Interviewer: The target is endoribonuclease YbeY from Alkaliphilus oremlandii.

Target sequence: MELLIDNRQDRYEITDALIELINKAVEACLIYEGWEIDYEVSLSFVDNQEIQALNHTYRGKDYATDVLSFPLIEENQGLDLEEKLLGDIVISVEKAAEQAKEYNHSFEREMGFLVVHSMFHLMGYDHDHDEATADMRKREEAVLTAINLLR

Starting binder: MKVIKKKGNDKISSFLANMQIAVHVAIYELQKYIKNNPGASLKDILEVIKELLEEIYEKLEDFVKSQ

Predicted complex (target, then binder):
């Protein structure tokens, strides 16, 4: 499993410990769903300005969100290119820090949650209705528990 | 397990990062089209690719204008 990191901001320090935690979170999501662990994930850390521009271009929304996910692989019927890149995750570190304060937990725990949340989106899960939302939260909780990021 | 860190935060690096997302979105949309249209001809697929390439250009144009 490869984690391709593009740190495009300097407002918050991205420590080696945080990268190790994120790496564990990505791997735990793949293991939980019974996927191979030889995938690659592209992860970008950006500021609010950059994610707002992406959110406008790709979602038609004019505000900074906490995370955007762009899947590359259509799980069931995609092109078999022997390419193992799962997709792209873009996180606003500013939004993550705000949410960590709001929820009263560490920046690292919030980043881990956003990575787990985004991984399930890349793997084809959504939360566009109540049952799908409950399923996704159950998966998120199971993975966060397995890597000791309990609330 | 392997972590690969990128360096560079200049305008060209930012453009290439945005291009990567735009291309990945287009590839994903093409895969969905093929899945949902099993009877599509090569001409049909080529027309979809043309539209996806136009969308890539438009998204990158938006990035350039925002600079």
């Amino acid at each position: 499993m490869e984690l391709l990191i593009d740190n495009r901001q300097d407002r918050y320090e991205i420590t080696d410990a945080l990268i190790e935690l994120i790496n564990k979170a990505v791997e735990a999501c793949l293991i939980y769903e019974g996927w191979e662990i030889d995938y690659e994930v592209s992860l970008s850390f950006v500021d609010n300005q950059e994610i707002q521009a992406l959110n406008h271009t790709y979602r038609g929304k004019d505000y900074a969100t906490d995370v955007l996910s762009f899947p590359l692989i259509e799980e069931n019927q995609g092109l078999d290119l022997e390419e193992k890149l799962l997709g792209d995750i873009v996180i606003s570190v500013e939004k993550a820090a705000e949410q960590a304060k709001e929820y009263n937990h560490s920046f690292e725990r919030e980043m881990g949650f956003l990575v787990v949340h985004s991984m399930f989106h890349l793997m084809g899960y959504d939360h566009d209705h109540d049952e799908a939302t409950a399923d996704m939260r159950k998966r998120e909780e199971a993975v966060l528990t397995a890597i000791n990021l309990l609330r | 397990m392997k972590v690969i860190k990128k360096k560079g935060n200049d305008k060209i690096s930012s453009f290439l990062a945005n291009m990567q997302i735009a291309v990945h979105v287009a590839i994903y949309e093409l895969q969905k089209y093929i899945k949902n249209n099993p009877g599509a001809s090569l001409k049909d697929i080529l027309e979809v690719i043309k539209e996806l390439l136009e969308e890539i250009y438009e998204k990158l144009e938006d990035f350039v204008k925002s600079q």

All structures here, and all verdicts on whether a change strengthens, weakens or preserves binding, are computed rather than measured.

The first variant makes A17F, Q20R and K35R in the binder's first helix. Ala17 grazes target Asp6 and Arg8, Gln20 hydrogen-bonds to target Ser42 and Asp88, and Lys35 pairs with target Glu74. Might it be expected to bind more poorly?

Designer: No; it should bind better, and it becomes the incumbent. Phe17 nestles among target Arg8, Ser44, Val46, Glu50, Leu54 and Val90. Arg20 forms salt bridges with target Asp6 and Asp88, while Arg35 retains the Glu74 pairing. Filling a partly hydrophobic pocket and matching nearby acids probably both help, though their shares can't be separated.

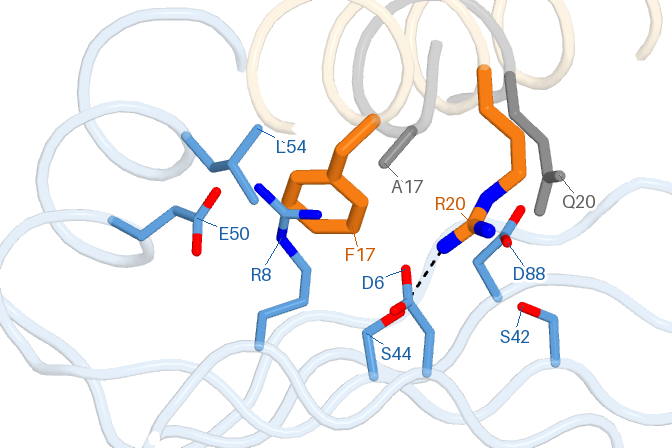
A17F and Q20R near target Asp6, Arg8, Leu54 and Asp88, with old side chains gray, new ones orange and target residues blue. Dashes in these pictures mark polar contacts in a single prediction; only those that persist from model to model count as bonds in the text.

Interviewer: Next come M1G, K5V, Y28K and Q31K. Binder Met1 touches target Ile19, and Lys5 now has no stable partner. Tyr28 lies along the target's Pro71–Glu74 loop, where Gln31 meets Leu72 and Glu74. What's the predicted effect on binding?

Designer: Positive, so this is the new incumbent. Gly1 makes little contact, and Val5 reaches target Ile5. Lys28 forms a salt bridge with target Glu74, and Lys31 with Asp80 and Glu83. Positive charge plausibly suits this acidic loop, although no substitution is isolated.

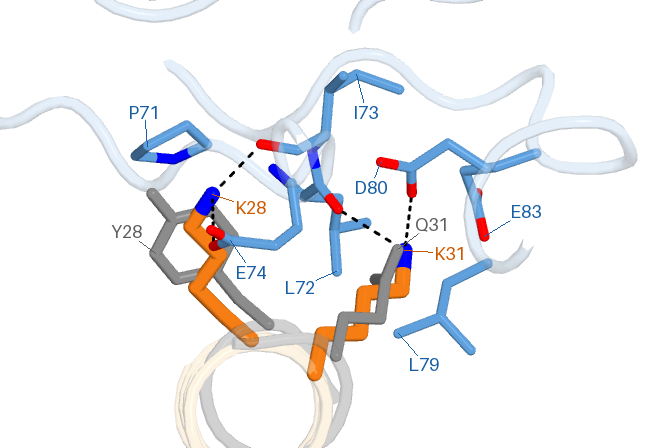
Y28K and Q31K beside target Leu72, Glu74, Asp80 and Glu83.

Interviewer: Consider F17M, K31E, K32R and I34V. Binder Phe17 fills its pocket, Lys31 pairs with the loop acids, Lys32 brushes target Glu74 and Ile34 touches target Leu79. Which direction does predicted affinity move?

Designer: Sharply downward. Met17 retains only target Arg8 and Glu50, Glu31 trades its salt bridges for contact with target Leu79, and Arg32 and Val34 have no lasting partners. An underfilled pocket and an acid facing acids are both likely costs.

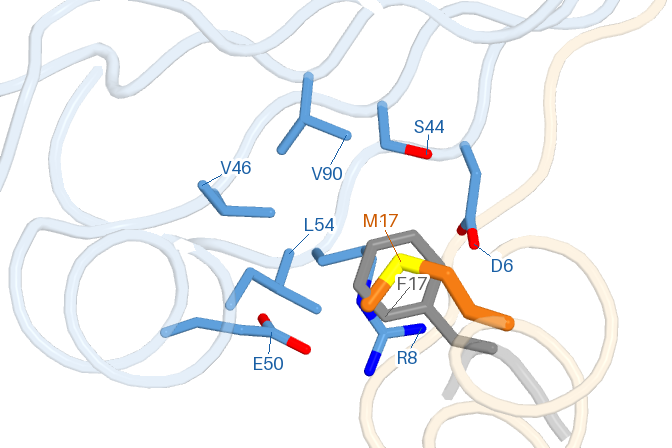
F17M among target Arg8, Val46, Glu50, Leu54 and Val90.

Interviewer: Take N18A, K32Y and K59H. Binder Asn18 skims target Leu54 and Tyr58, Lys32 skims Glu74, and Lys59, on the second helix, rests against target Thr57 and Tyr58. Might we expect poorer binding?

Designer: Yes, poorer binding is expected. Ala18 loses its faint contacts, while Tyr32 and His59 touch much what their predecessors did. Such small shifts don't explain the decline.

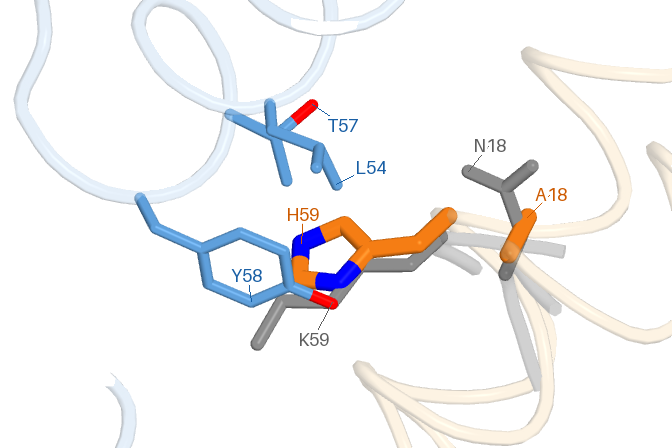
K59H and N18A near target Leu54, Thr57 and Tyr58.

Interviewer: Now V25I, K28I and I34L. Binder Val25 sits against target Tyr58 and Phe70, Lys28 bonds to target Glu74 and the Ile73 backbone, and Ile34 meets target Leu79. What's the modelled effect?

Designer: Strongly negative. Ile25 keeps the same neighbors, but Leu34 leaves target Leu79. Ile28 touches target Leu72 and Glu74 without either polar bond. Losing the lysine's amino group may matter, though the other substitutions could contribute.

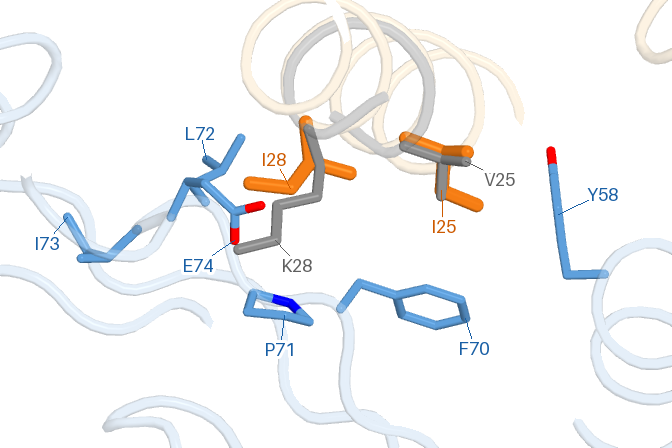
K28I and V25I beside target Tyr58, Phe70, Ile73 and Glu74.

Interviewer: What about K6I alone? Lys6, on the binder's strand, touches target Asp6 and makes backbone hydrogen bonds with target Ile5 and Asn7. Which way does computed affinity go?

Designer: Nowhere much; it stays about level, and the incumbent stands. Ile6 preserves those bonds and touches target Leu4 as well as Asp6. The strand pairing here seems to depend on the backbone, with no need for a positive side chain.

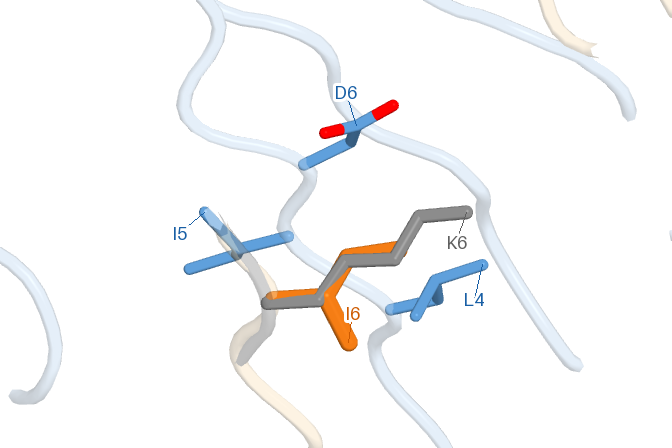
K6I alongside target Leu4, Ile5 and Asp6.

Interviewer: Another variant combines V5L, F17R, A22E and R35Y. Binder Val5 touches target Ile5, Phe17 occupies the pocket, Ala22's backbone bonds to target Tyr58, and Arg35 pairs with target Glu74. Might it be predicted to bind more poorly?

Designer: Yes, far more poorly. No reliable bound arrangement emerges, so there are no new contacts to describe. Putting arginine in a partly hydrophobic pocket beside target Arg8 could be costly, but that is only an inference.

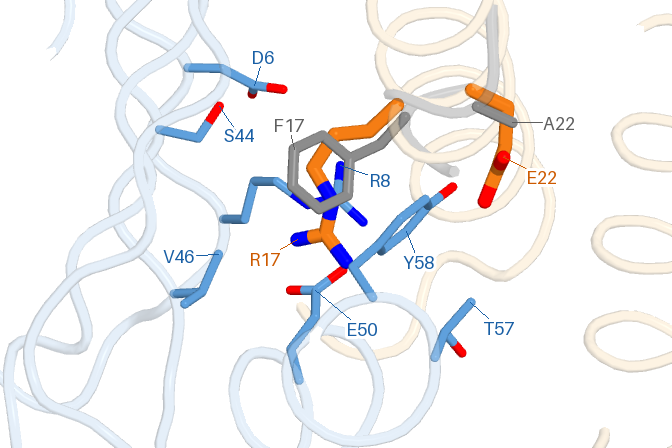
F17R and A22E, overlaid on the earlier design's pose, near target Arg8, Val46, Glu50 and Tyr58.

Interviewer: Then I4E, H24R and I27F. Binder Ile4 touches target Leu4 and pairs through its backbone with Leu3 and Ile5. His24 hydrogen-bonds to target Asp88 and, like Ile27, contacts target Leu72. The predicted effect?

Designer: Negative. Glu4 keeps only the backbone bond to target Ile5. Arg24 gains a salt bridge with target Asp88 but leaves Leu72, which Phe27 still touches. The new charge pair perhaps can't repay the lost packing and weaker strand pairing.

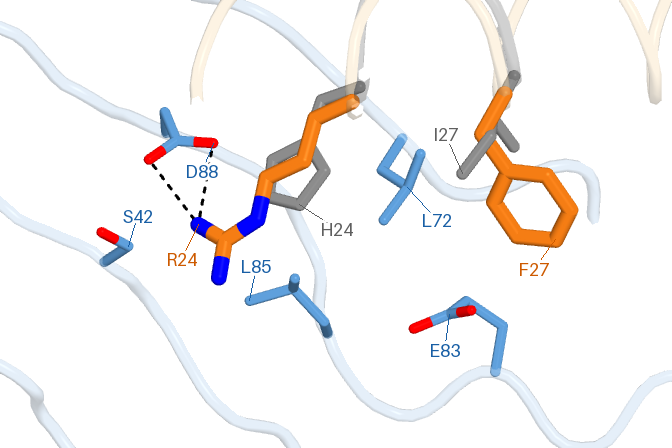
H24R and I27F near target Leu72, Leu85 and Asp88.

Interviewer: Consider G1Y, F17Y and N18I. Binder Gly1 hardly meets target Met1 and Glu27, Phe17 reaches target Val46 and Val90 in its pocket, and Asn18 grazes target Leu54 and Tyr58. Where does predicted affinity move?

Designer: Downward. Tyr1 finds target Asn23, and Ile18 has no regular partner. Tyr17 hydrogen-bonds to target Ser44 but loses both valines. Its hydroxyl may pull the ring away from the pocket's hydrophobic part.

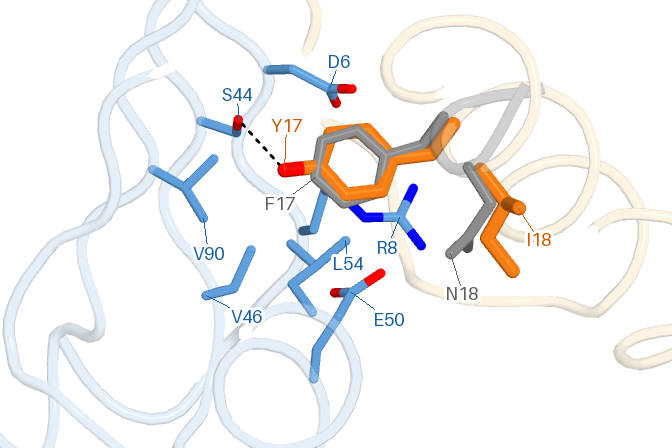
F17Y and N18I near target Ser44, Val46, Leu54 and Val90.

Interviewer: Next are V5I, F17M, I27V and K28I. Binder Val5 contacts target Ile5, Phe17 the pocket, Ile27 target Leu72, and Lys28 target Ile73 and Glu74. Might weaker binding be expected?

Designer: Yes, it should be weaker. The binder's Ile5 shifts to target Ile19, and Val27 stays on Leu72. Met17 again reaches only target Arg8 and Glu50. Ile28 covers the target loop without polar bonds, so two possible causes recur together.

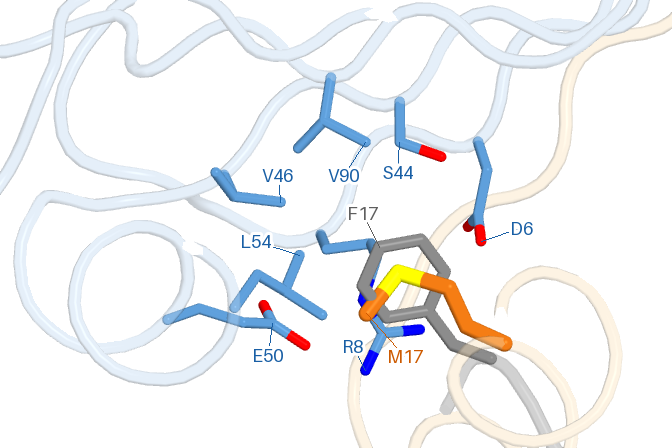
F17M beside target Arg8, Ser44, Glu50 and Leu54.

Interviewer: Take N9A, K31R and R35L. Binder Asn9 hydrogen-bonds to the backbone of target Arg8, Lys31 pairs with target Asp80 and Glu83, and Arg35 with target Glu74. What's the computed effect?

Designer: Negative. Ala9 still touches target Arg8 but loses the hydrogen bond. Arg31 keeps the bridge to target Glu83 but not Asp80, and Leu35 merely leans on target Glu74 and Leu79. Each gives up a polar interaction, which may explain the result.

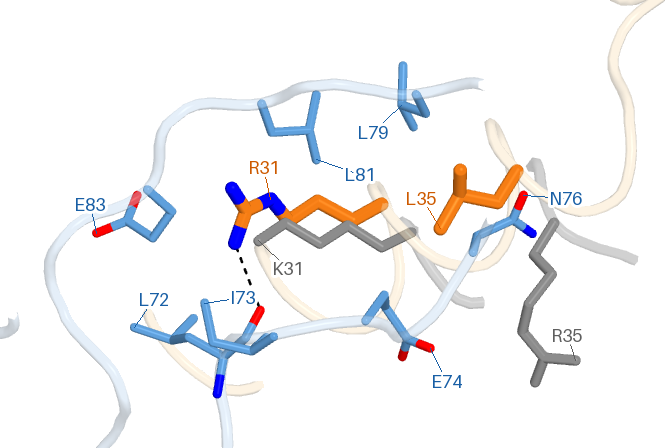
K31R and R35L near target Glu74, Leu79, Leu81 and Glu83.

Interviewer: Now G8H, N9H, F17Y and I21L. The binder's loop residues Gly8 and Asn9 hydrogen-bond to target Asn7 and Arg8 between them. Phe17 fills the pocket, and Ile21 touches target Tyr58, Phe70 and Asp88. Which direction does modelled affinity take?

Designer: Downward. His9 preserves its bond and Leu21 adds target Leu54, but His8 loses glycine's backbone bonds, and Tyr17 retains only target Arg8 and Ser44. The loop may need glycine's flexibility, although the poorer pocket fit could also be responsible.

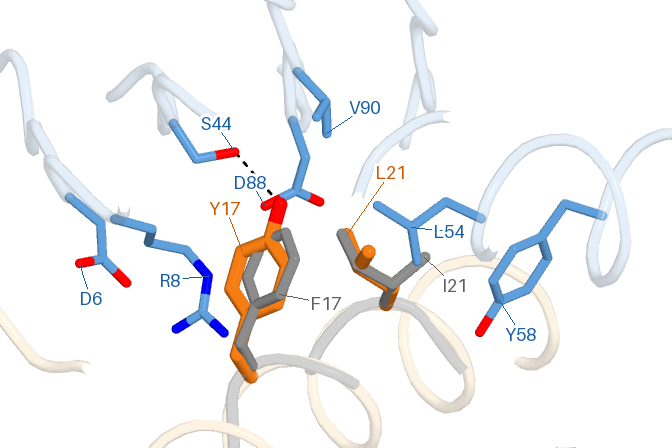
F17Y and I21L among target Arg8, Ser44, Leu54 and Tyr58.

Interviewer: What of K6E, G8N, F17Y and N18M? Binder Lys6 lies by target Asp6, Gly8 bonds to target Asn7 and Arg8, Phe17 sits in the pocket, and Asn18 brushes target Leu54 and Tyr58. Might this be expected to bind more poorly?

Designer: Yes, much poorer binding is expected. Glu6 puts negative charge beside target Asp6 and loses the backbone bond to target Ile5. Asn8 bonds to target Asp6 in place of Arg8, Tyr17 misses target Val90, and Met18 contacts Leu54. Since isoleucine is tolerated at binder position 6, repulsion is a plausible contributor.

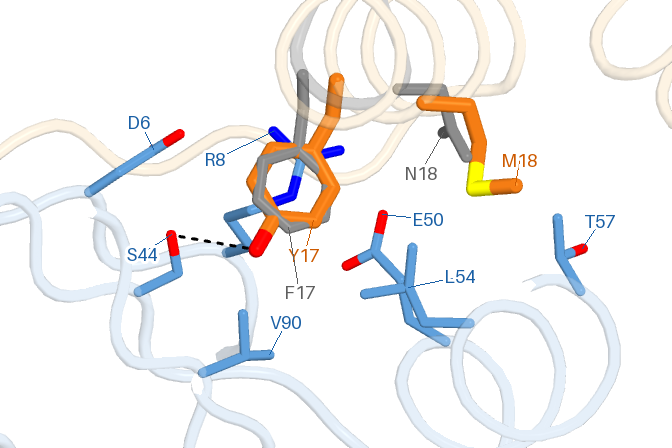
F17Y and N18M near target Ser44, Glu50, Leu54 and Val90.

Interviewer: Consider V3F, K7T and F17Y. Binder Val3 touches target Leu3 and Asn23, Lys7 skims target Asn7, and Phe17 spans the pocket. What's the predicted effect?

Designer: Negative. Phe3 contacts target Leu4 and pairs with the backbone of Leu3 and Ile5, suggesting a shifted strand. Thr7 hydrogen-bonds to target Asp6 and Arg8. Tyr17 bonds to target Ser44 but loses Val46, Leu54 and Val90. The added hydrogen bonds apparently don't offset the disruption.

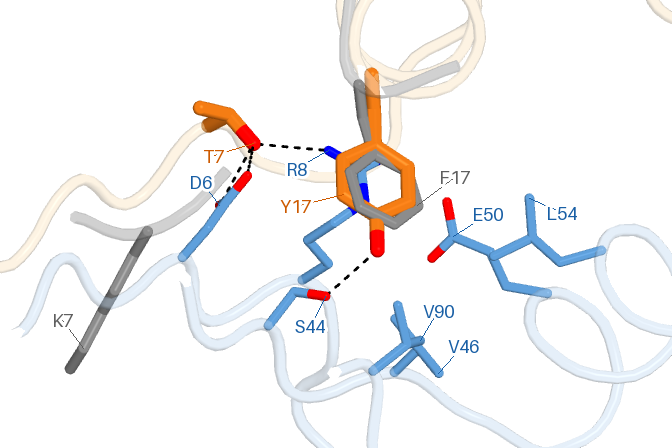
F17Y and K7T near target Asp6, Arg8, Ser44 and Glu50.

Interviewer: Then S13T, I21V and A22M. Binder Ser13 hydrogen-bonds to target Arg8, Ile21 meets target Tyr58, Phe70 and Asp88, and Ala22's backbone bonds to Tyr58. Which way does predicted affinity move?

Designer: Downward. Thr13 bonds to target Arg8 through its backbone, Val21 loses target Asp88, and Met22 only grazes target Tyr58, which binder Lys59 also leaves. The fit around that tyrosine probably loosens.

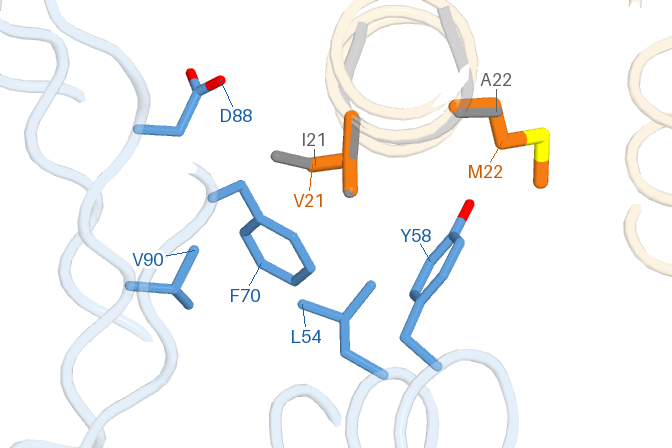
I21V and A22M beside target Tyr58, Phe70 and Asp88.

Interviewer: Take F17L by itself. Binder Phe17 contacts target Arg8, Ser44, Val46, Glu50, Leu54 and Val90. Might the variant be expected to bind more poorly?

Designer: Yes, poorer binding is expected. Leu17 reaches only target Arg8. With this substitution isolated, the inference is firmer: hydrophobicity alone seems insufficient, and the pocket favors the reach and flat shape of a phenyl ring.

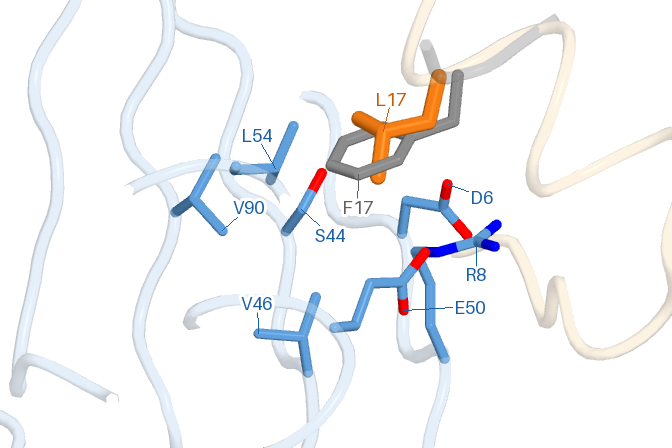
F17L among target Arg8, Ser44, Val46, Leu54 and Val90.

Interviewer: And V5Y alone? Val5, on the binder's strand, touches only target Ile5. What's the predicted effect?

Designer: Positive, and this variant becomes the incumbent. Tyr5 lies against target Ile5, Asn7 and Ile19 and hydrogen-bonds to Asn7. Nearby, binder Lys7 gains a salt bridge with target Asp10. The ring probably covers hydrophobic surface beyond valine's reach while also satisfying a polar neighbor.

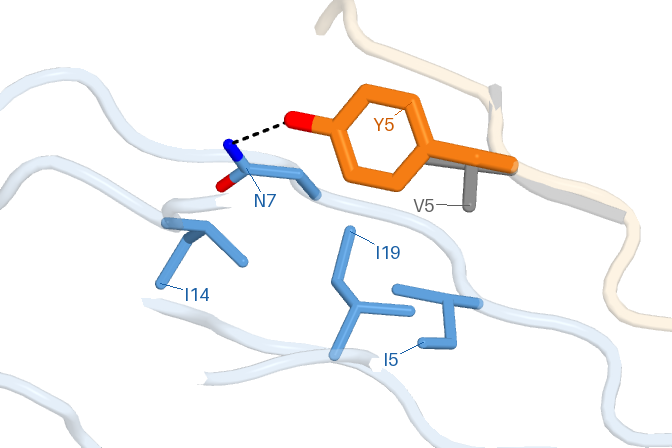
V5Y beside target Ile5, Asn7, Ile14 and Ile19.

Interviewer: Which design is best overall?

Designer: That one, which carries M1G, K5Y, A17F, Q20R, Y28K, Q31K and K35R relative to the start. It is predicted to bind far better than the starting design, with a confidently modelled interface.

Final binder: GKVIYKKGNDKISSFLFNMRIAVHVAIKELKKYIRNNPGASLKDILEVIKELLEEIYEKLEDFVKSQ

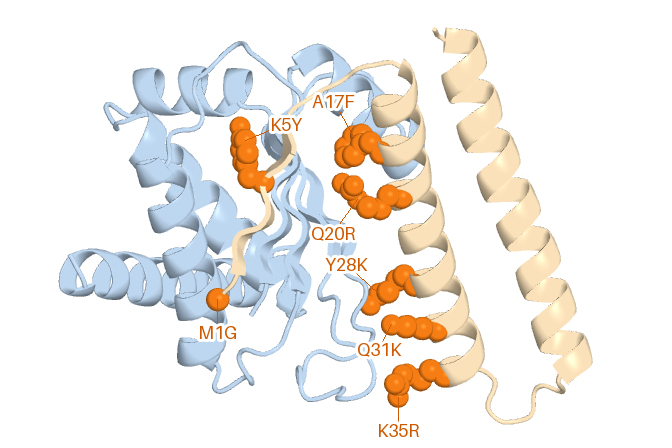
The whole final complex, with the target pale blue, the binder pale orange and side chains that differ from the start as orange spheres.

Interviewer: What does this target want from a binder?

Designer: The predictions favor a strand paired backbone to backbone with target Met1 through Asn7, carrying tyrosine at binder position 5. On the helix they favor Phe17 in the pocket lined by target Val46, Leu54 and Val90. Those two choices have support from single substitutions.

From combined changes, they favor binder Arg20 and His24 by target Asp88, compact Ile21, Ala22 and Val25 around target Tyr58 and Phe70, and positive side chains at binder positions 28, 31 and 35 along the acidic loop. Binder Gly8 and Asn9 seem worth keeping for their hydrogen bonds.

They argue against aliphatic or polar replacements for binder Phe17, tyrosine included, against acids at binder positions 6 and 31, and against trading the helix's salt bridges for hydrophobic contact alone.